# Designing a nanobody against a Luteimonas monooxygenase

The target is an antibiotic biosynthesis monooxygenase from Luteimonas.

Target sequence: MPTSHADARYGLTGTMRATPGNRDAVVALLLRDVAELKPAGCHLYVVGLDPEDADLIRVTEVWDSRQAHRDSLQLPSVRAAIAEAMPMLTGEFTRTEFSAVGGLGLPE

Starting nanobody, numbered sequentially rather than by an antibody scheme: QVQLQESGGGLVQAGGSLRLSCAASGNLSSINYMGWYRQAPGKEREFVAGISGVITVIADSVKGRFTISRDNAKNTVYLQMNSLKPEDTAVYYCAALDYELWILYWGQGTQVTVSS

Computed backbone of the complex, before any changes:
Amino acid sequence: MPTSHADARYGLTGTMRATPGNRDAVVALLLRDVAELKPAGCHLYVVGLDPEDADLIRVTEVWDSRQAHRDSLQLPSVRAAIAEAMPMLTGEFTRTEFSAVGGLGLPE
Amino acid sequence: QVQLQESGGGLVQAGGSLRLSCAASGNLSSINYMGWYRQAPGKEREFVAGISGVITVIADSVKGRFTISRDNAKNTVYLQMNSLKPEDTAVYYCAALDYELWILYWGQGTQVTVSS
């Protein structure tokens, strides 16, 4: 069933690079407290391992809105995860936004 | 479009103290993390201390000797370095993360030299 673009949600996909040996530790921080994201307006939060680059982490997210995503960055749990992860990140990031018009597992 | 200016570096005797400052300017609306890193000659840059909101993280190698704090009114982050050792000699860099844009900004660095 096609979904109208007027119902589209905020999508975000990107990568971050861990310092050597630290990818699993960063992933653990990214997956800590994820239950708090749903009431903040998150519909999808996927953390993946790049199959060819042992330091690269992939993240894909879908939120009610850009504002819901911005507001989530102020949650104490999210701020703690950022502060704890940054020592293990190189600072290399990629980021792409998209309009999430639908998908299996997302509300219509 | 964020600029970071470190200051407070210099030459100090082992056992002494220094306080580094990092003043941030430009578009700071999405800056959610600031931290200190250091790089000794011939070594890779390493984390020293970071702050996001009220949460602070200190590297194990300097825990108990260094502390990080922030003055939001001045958009400035401080690194208080006590009980300095020759091993702390490095260029110290300030970094700031724009979490919305996913960009890590770096300062120019300030030299700290600890003599025995």
């Amino acid at each position: 069933m096609p979904t109208s673009h007027a119902d589209a949600r905020y999508g975000l996909t990107g990568t971050m690079r861990a310092t050597p040996g630290n990818r699993d530790a960063v992933v653990a921080l990214l997956l800590r407290d994820v239950a708090e994201l749903k009431p903040a307006g998150c519909h999808l939060y996927v953390v993946g391992l790049d199959p060819e680059d042992a330091d690269l982490i992939r993240v894909t997210e879908v939120w009610d809105s850009r504002q819901a995503h911005r507001d989530s960055l102020q949650l104490p749990s999210v701020r703690a995860a950022i502060a704890e992860a940054m020592p293990m990140l190189t600072g290399e990031f990629t980021r792409t936004e998209f309009s999430a018009v639908g998908g299996l597992g997302l509300p219509e | 479009q964020v600029q970071l200016q470190e200051s407070g570096g210099g030459l100090v005797q082992a056992g002494g103290s220094l306080r580094l400052s990092c003043a941030a300017s430009g578009n700071l609306s999405s800056i959610n993390y600031m931290g200190w890193y250091r790089q000794a000659p011939g070594k890779e840059r390493e984390f020293v201390a970071g702050i996001s909101g009220v949460i602070t993280v200190i590297a194990d190698s300097v825990k108990g000797r260094f502390t990080i704090s922030r003055d939001n009114a001045k958009n400035t982050v401080y690194l208080q370095m006590n009980s300095l050792k020759p091993e702390d000699t490095a260029v110290y860099y300030c970094a700031a993360l724009d979490y919305e844009l996913w960009i890590l900004y770096w300062g120019q660095g300030t030299q700290v030299t600890v003599s025995s």

The structures here are computed, so every effect on binding is a prediction and not a measurement.

## The CDR loops around target Ala83 and Met86

The first variant is Y33R+G53E. In the binder, Tyr33 of CDR1 rests on target Ala83 and Met86, while Gly53 of CDR2 grazes target Arg79. Predicted binding is far weaker than for the starting design. No reliable pose emerges, so the new contacts are unknown, though a charge at position 33 plausibly suits that nonpolar patch poorly.

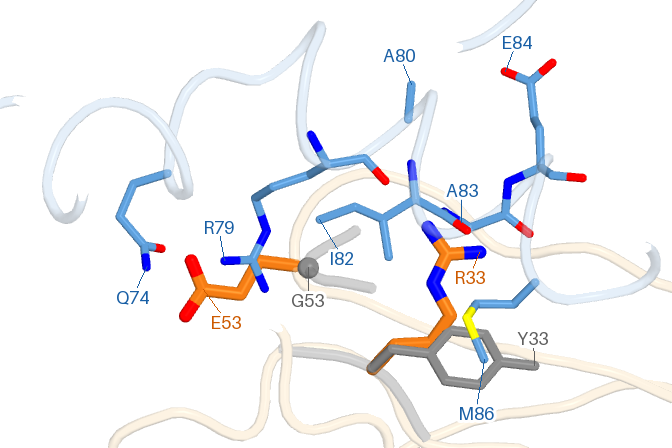
Y33R+G53E laid onto the starting pose near target Arg79, Ala83 and Met86, with old side chains gray, new ones orange and target residues blue. Only one of the repeated predictions is pictured each time, with dashes for its possible hydrogen bonds; some don't hold up in repeat predictions, and the text doesn't count them.

S52R+L97M changes CDR2's Ser52, which brushes target Arg79 and Ala83, and CDR3's Leu97, which lies against target Phe93. It ranks far worse, and the binder cannot be placed with confidence. An arginine beside target Arg79 could bring crowding and repulsion, but the two swaps cannot be separated.

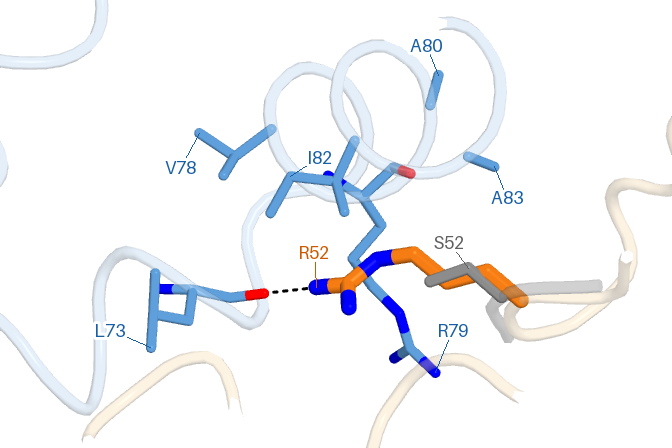
S52R near target Arg79 and Ala83.

Y33R+L97N replaces the binder's ring on target Ala83 and Met86 and its leucine on target Phe93. The pair is expected to reduce affinity sharply. The pose is again uncertain; both swaps offer polar groups to greasy surfaces, so either could be responsible.

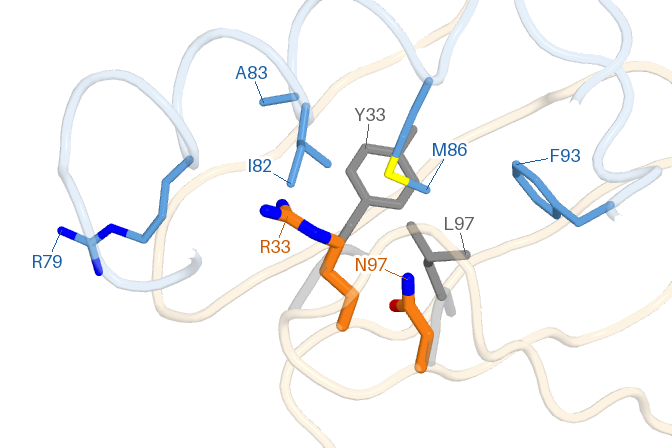
Y33R+L97N with target Ala83, Met86 and Phe93.

L104N alters a single CDR3 residue, the leucine covering target Met86 and Gly91. Predicted binding is much weaker. The asparagine hydrogen-bonds to the backbone of target Gly91 but leaves Met86, which binder Leu97 now reaches. Binder Tyr33 and Val57 also lose target Ala83 and Glu84, respectively. The hydrogen bond apparently cannot pay for the lost hydrophobic packing.

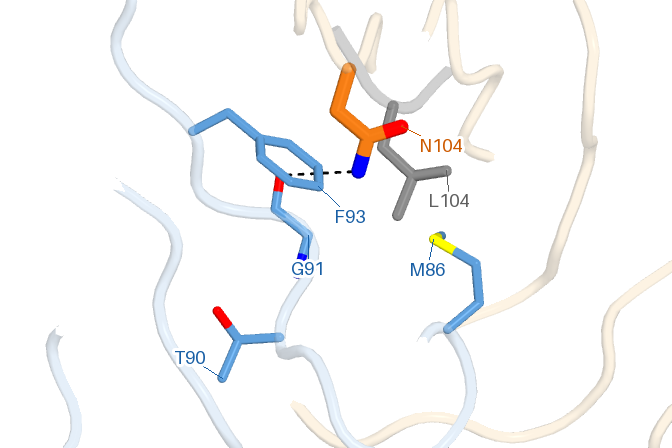
L104N beside target Met86 and Gly91.

## CDR2 and its neighbors along the target helix

I55T swaps the CDR2 isoleucine that sits on target Ala80 and Ala83. It ranks better and becomes the current lead. Threonine keeps both contacts, while binder Ser52 gains a hydrogen bond to the backbone of target Arg79, and binder Trp102 trades target Thr94 for Met16. A smaller side chain may let the loop settle closer to the helix.

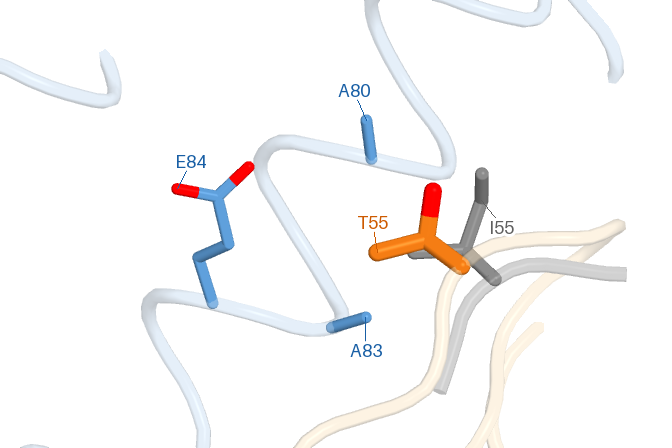
I55T against target Ala80 and Ala83.

S52A+L97A trims two binder residues: Ser52, with its new hydrogen bond and its packing on target Arg79 and Ala83, and Leu97, on target Phe93. Predicted binding is weaker than the current lead's. Binder Ala52 keeps the packing without the bond, and Ala97 touches target Met86 instead of Phe93. Either loss could matter.

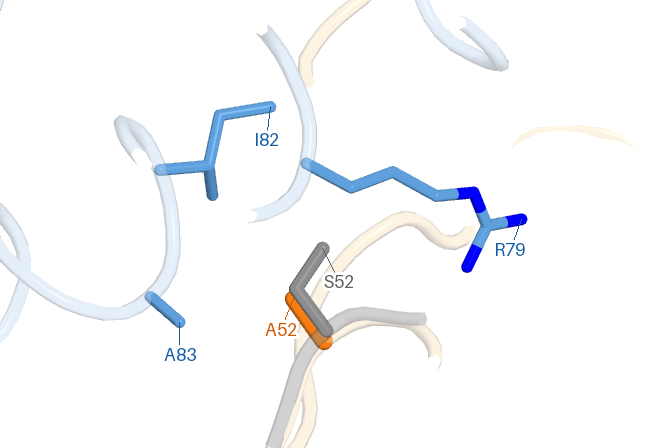
S52A beside target Arg79 and Ala83.

In V57A+L101M, the binder's Val57 starts out on target Ala83 and Glu84, and its Leu101, in CDR3, only skims target Arg95. The variant ranks worse. Binder Met101 does pack against that arginine, but Ala57 barely reaches target Ala83 and Pro87. The thinner contact with the helix is a plausible cost.

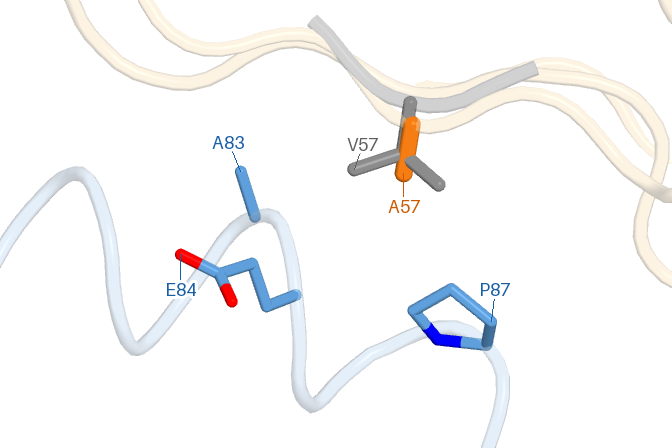
V57A near target Ala83, Glu84 and Pro87.

Y33W enlarges the binder ring that, in the current lead, lies across target Ile82, Ala83 and Met86. Predicted binding is essentially unchanged, and the swap is not kept. Tryptophan touches the same residues, suggesting that this patch accepts either large aromatic.

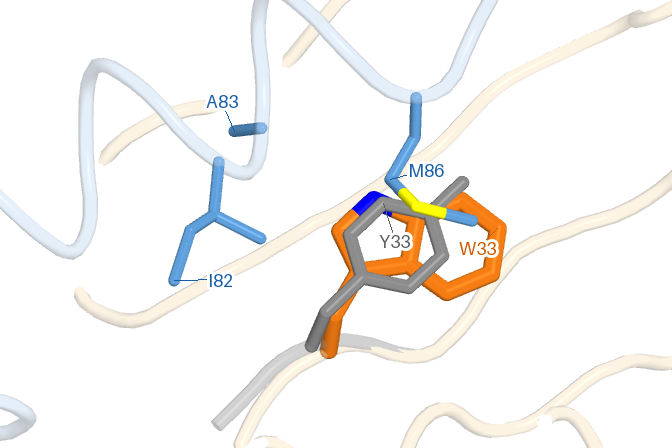
Y33W over target Ile82, Ala83 and Met86.

G53P+V57T changes the CDR2 glycine at the edge of target Arg79 and the valine on target Ala83 and Glu84. It ranks far worse. Binder Pro53 packs on that arginine and Thr57 shifts to target Pro87, while binder Ser52 loses both its hydrogen bond and its packing with target Arg79. CDR3 gains contacts, but CDR2 seems to sit less well, perhaps because proline restricts its backbone.

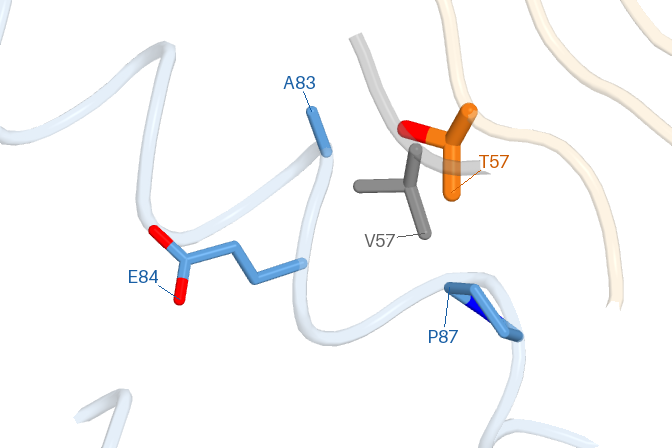
V57T near target Ala83, Glu84 and Pro87.

G53W+T55L adds bulk at the same binder glycine and at Thr55, which rests on target Ala80 and Ala83. This is expected to reduce affinity. Binder Trp53 packs on target Arg79, Leu55 extends its reach to target Glu84, and the binder's framework Arg70 is no longer near the like charge of target Arg79. These apparent gains do not explain the result, although I55T also favored less bulk here.

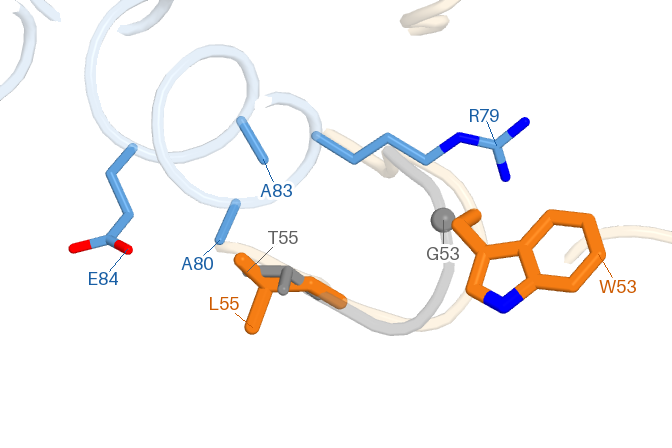
G53W+T55L along target Arg79, Ala80, Ala83 and Glu84.

## CDR3 at the target's arginines and strands

Y99M+E100D changes adjacent CDR3 residues. Binder Tyr99 packs on target Leu73 and Ile82, while Glu100 forms a salt bridge with target Arg70 and a backbone hydrogen bond with target Arg95. Predicted binding is stronger, and both swaps enter the current lead.

Binder Met99 retains only target Leu73. Asp100 keeps the glutamate's interactions, packs on target Arg70 and adds a salt bridge to target Arg66; binder Leu97 also picks up target Met86. The shorter acid may fit better between the arginines, though neither swap is tested alone.

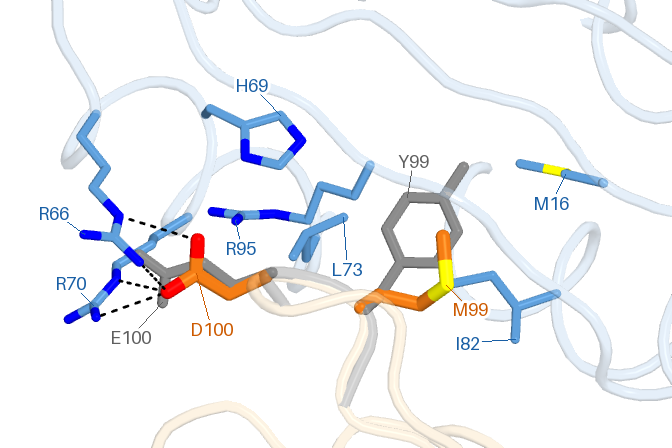
Y99M+E100D among target Arg66, Arg70, Leu73, Ile82 and Arg95.

D100E+W102R lengthens that acid again and replaces binder Trp102, which spreads over target Leu12, Gly14, Thr15, Met16, Phe93 and Arg95. It ranks about level with the current lead and is set aside. Binder Glu100 loses target Arg66. Arg102 of the binder keeps target Phe93 and Arg95, forms a salt bridge with Glu61 and hydrogen-bonds to the Thr94 backbone. The new polar interactions may offset the losses.

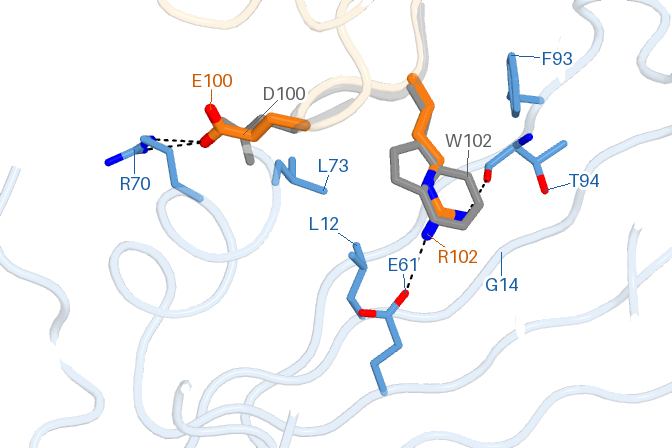
D100E+W102R with target Glu61, Arg70, Phe93 and Thr94.

## Around target Leu73, Ile82 and Phe93

N32D+S52N alters CDR1's Asn32, which touches target Leu73, and binder Ser52, which is bonded to the target Arg79 backbone. Predicted binding holds steady, so the current lead stays. Binder Asp32 forms a salt bridge with target Arg79, and Asn52 preserves the backbone bond. Binder Val54 gains packing on the helix while Tyr33, Thr55 and Val57 each lose some, so the changes may simply cancel.

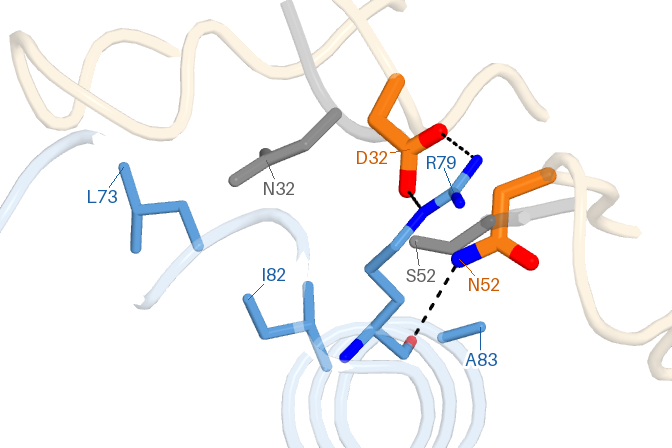
N32D+S52N near target Leu73 and Arg79.

W102M removes the binder's broad ring from the target strands, where it reaches from Leu12 and Met16 to Phe93 and Arg95. The ranking hardly moves, and tryptophan is retained. Methionine holds only target Phe93 and Arg95, and binder Asp100 gains a salt bridge to the latter. Much of the tryptophan's footprint therefore looks dispensable.

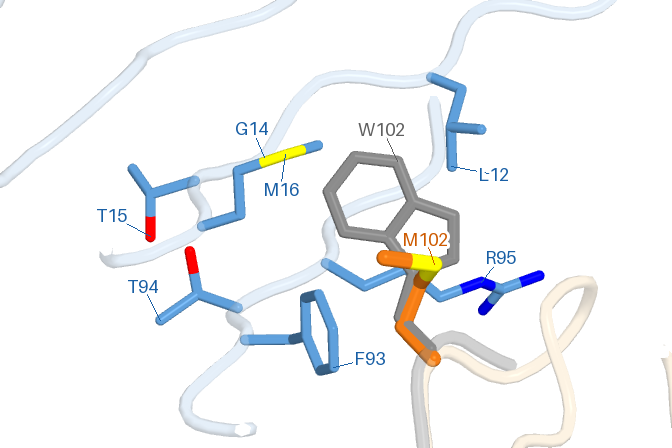
W102M over target Leu12, Met16, Phe93 and Arg95.

Y33S+L104V shrinks the binder's Tyr33, on target Ile82, Ala83 and Met86, and its Leu104, on target Met86 and Gly91. A large drop in affinity is expected. Serine only grazes target Ile82 and Met86, and valine keeps just Gly91. Binder Leu97 also loses target Met86, although framework Tyr37 and Phe47 gain contacts there. Stripping the original cover from this methionine probably hurts.

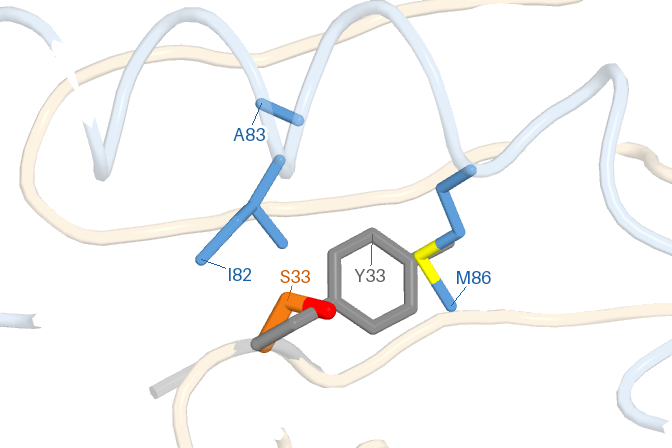
Y33S facing target Ile82, Ala83 and Met86.

Y33F+S52R takes the hydroxyl off that same binder tyrosine and replaces the serine lying against target Arg79 and Ala83. It ranks far worse. Phenylalanine keeps target Ala83 and Met86 but loses Ile82. Binder Arg52 hydrogen-bonds to the target Leu73 backbone yet sits close to positively charged Arg79, and binder Thr55 and Val57 lose helix contacts. The arginine is the likelier culprit, since it also appears in an earlier steep decline, but it is never isolated.

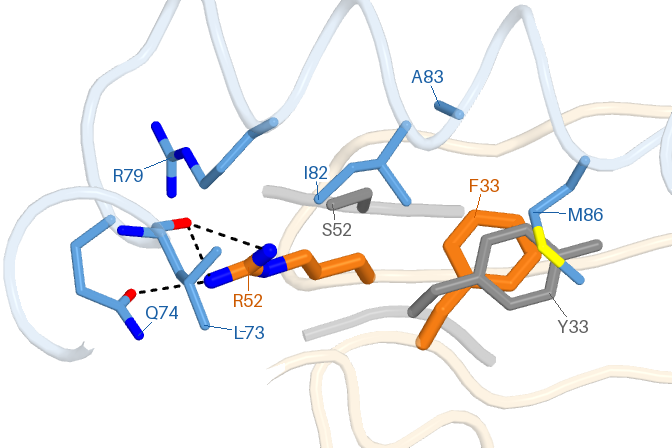
Y33F+S52R with target Leu73, Arg79, Ala83 and Met86.

S30I+S52G changes CDR1's Ser30, just within reach of target Arg70, and removes the binder side chain bonded to the target Arg79 backbone. Predicted binding is about the same, and neither swap is adopted. Binder Gly52 barely meets the helix, but Ile30 packs on target Arg70 and Leu73, and binder Asn32 gains target Ile82 and a hydrogen bond to the Leu73 backbone. The serine's bond is apparently not essential, at least when CDR1 adds contacts.

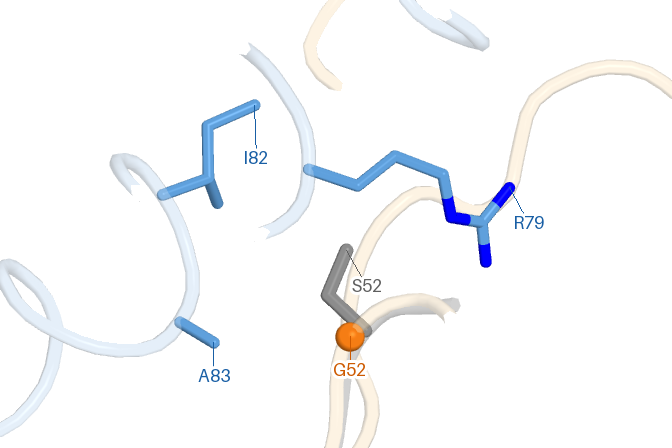
S52G near target Arg79 and Ala83.

Y33R now appears alone, replacing the binder ring on target Ile82, Ala83 and Met86. Predicted binding is far weaker. Arginine still touches target Ile82 and Met86 but loses Ala83, and binder Ser52 loses its hydrogen bond and packing on the helix. A flexible, charged chain seems a poor substitute for a flat ring here, which could also account for the earlier Y33R results.

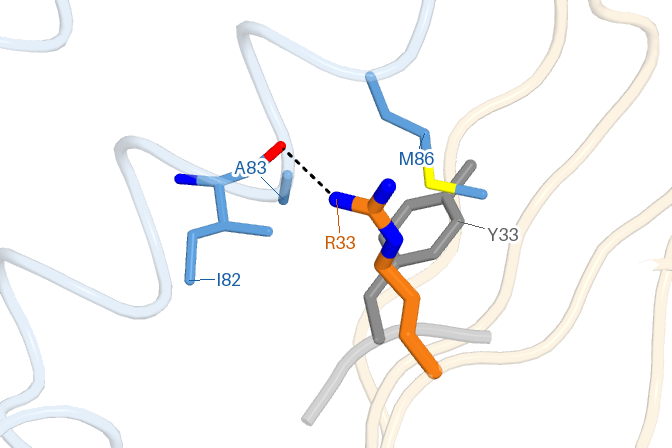
Y33R against target Ile82, Ala83 and Met86.

N32V+Y33W changes the binder's Asn32, on target Leu73, together with the neighboring tyrosine on target Ile82, Ala83 and Met86. The pair is expected to enhance affinity and becomes the current lead. Binder Val32 packs on target Leu73, Arg79 and Ile82, while Trp33 keeps the tyrosine's partners. Since Y33W alone made little difference in an earlier lead, the valine's wider nonpolar contact is the likelier source, though the swaps may cooperate.

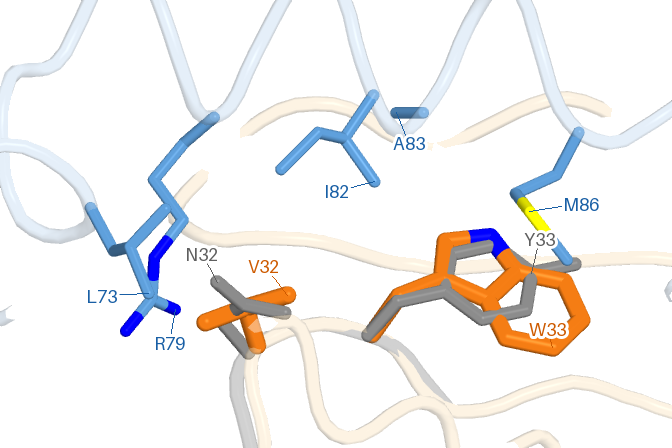
N32V+Y33W against target Leu73, Arg79, Ile82, Ala83 and Met86.

## What this target wants from a binder

The best design overall carries N32V+Y33W+I55T+Y99M+E100D. It ranks far better than the start, and its interface is predicted with confidence.

Final sequence: QVQLQESGGGLVQAGGSLRLSCAASGNLSSIVWMGWYRQAPGKEREFVAGISGVTTVIADSVKGRFTISRDNAKNTVYLQMNSLKPEDTAVYYCAALDMDLWILYWGQGTQVTVSS

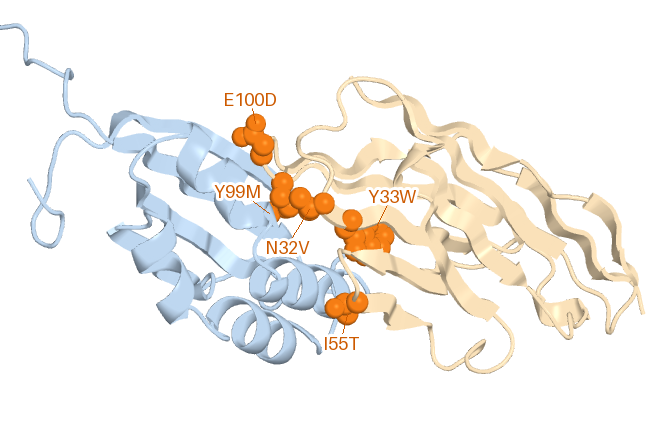
The final complex, with the target pale blue, the binder pale orange and side chains that differ from the start as orange spheres.

Above all, the predictions favor hydrophobic cover around target Ile82, Ala83 and Met86. That means a large aromatic, tyrosine or tryptophan, at binder position 33 and leucine at 104. Binder Val32 and Met99 carry the nonpolar surface toward target Leu73, Leu97 spans target Met86 and Phe93, and framework Phe47 rests on target Pro87.

Along the helix bearing target Ala80 and Ala83, the models prefer compact CDR2 residues: threonine at 55, valine at 57 and a modest side chain such as serine at 52. Every variant that replaces binder Gly53 ranks worse, though always alongside another swap.

In CDR3, the predictions favor an acid at binder position 100, where aspartate reaches both target Arg66 and Arg70. Position 102 is more forgiving: tryptophan, methionine and, alongside D100E, arginine rank similarly, and all keep contact with target Phe93 and Arg95.

The changes to avoid, by these predictions, are arginine at binder position 33 and asparagine at 104. Arginine at 52, added bulk in CDR2 and smaller residues around target Met86 also look unfavorable, on the less direct evidence of paired swaps.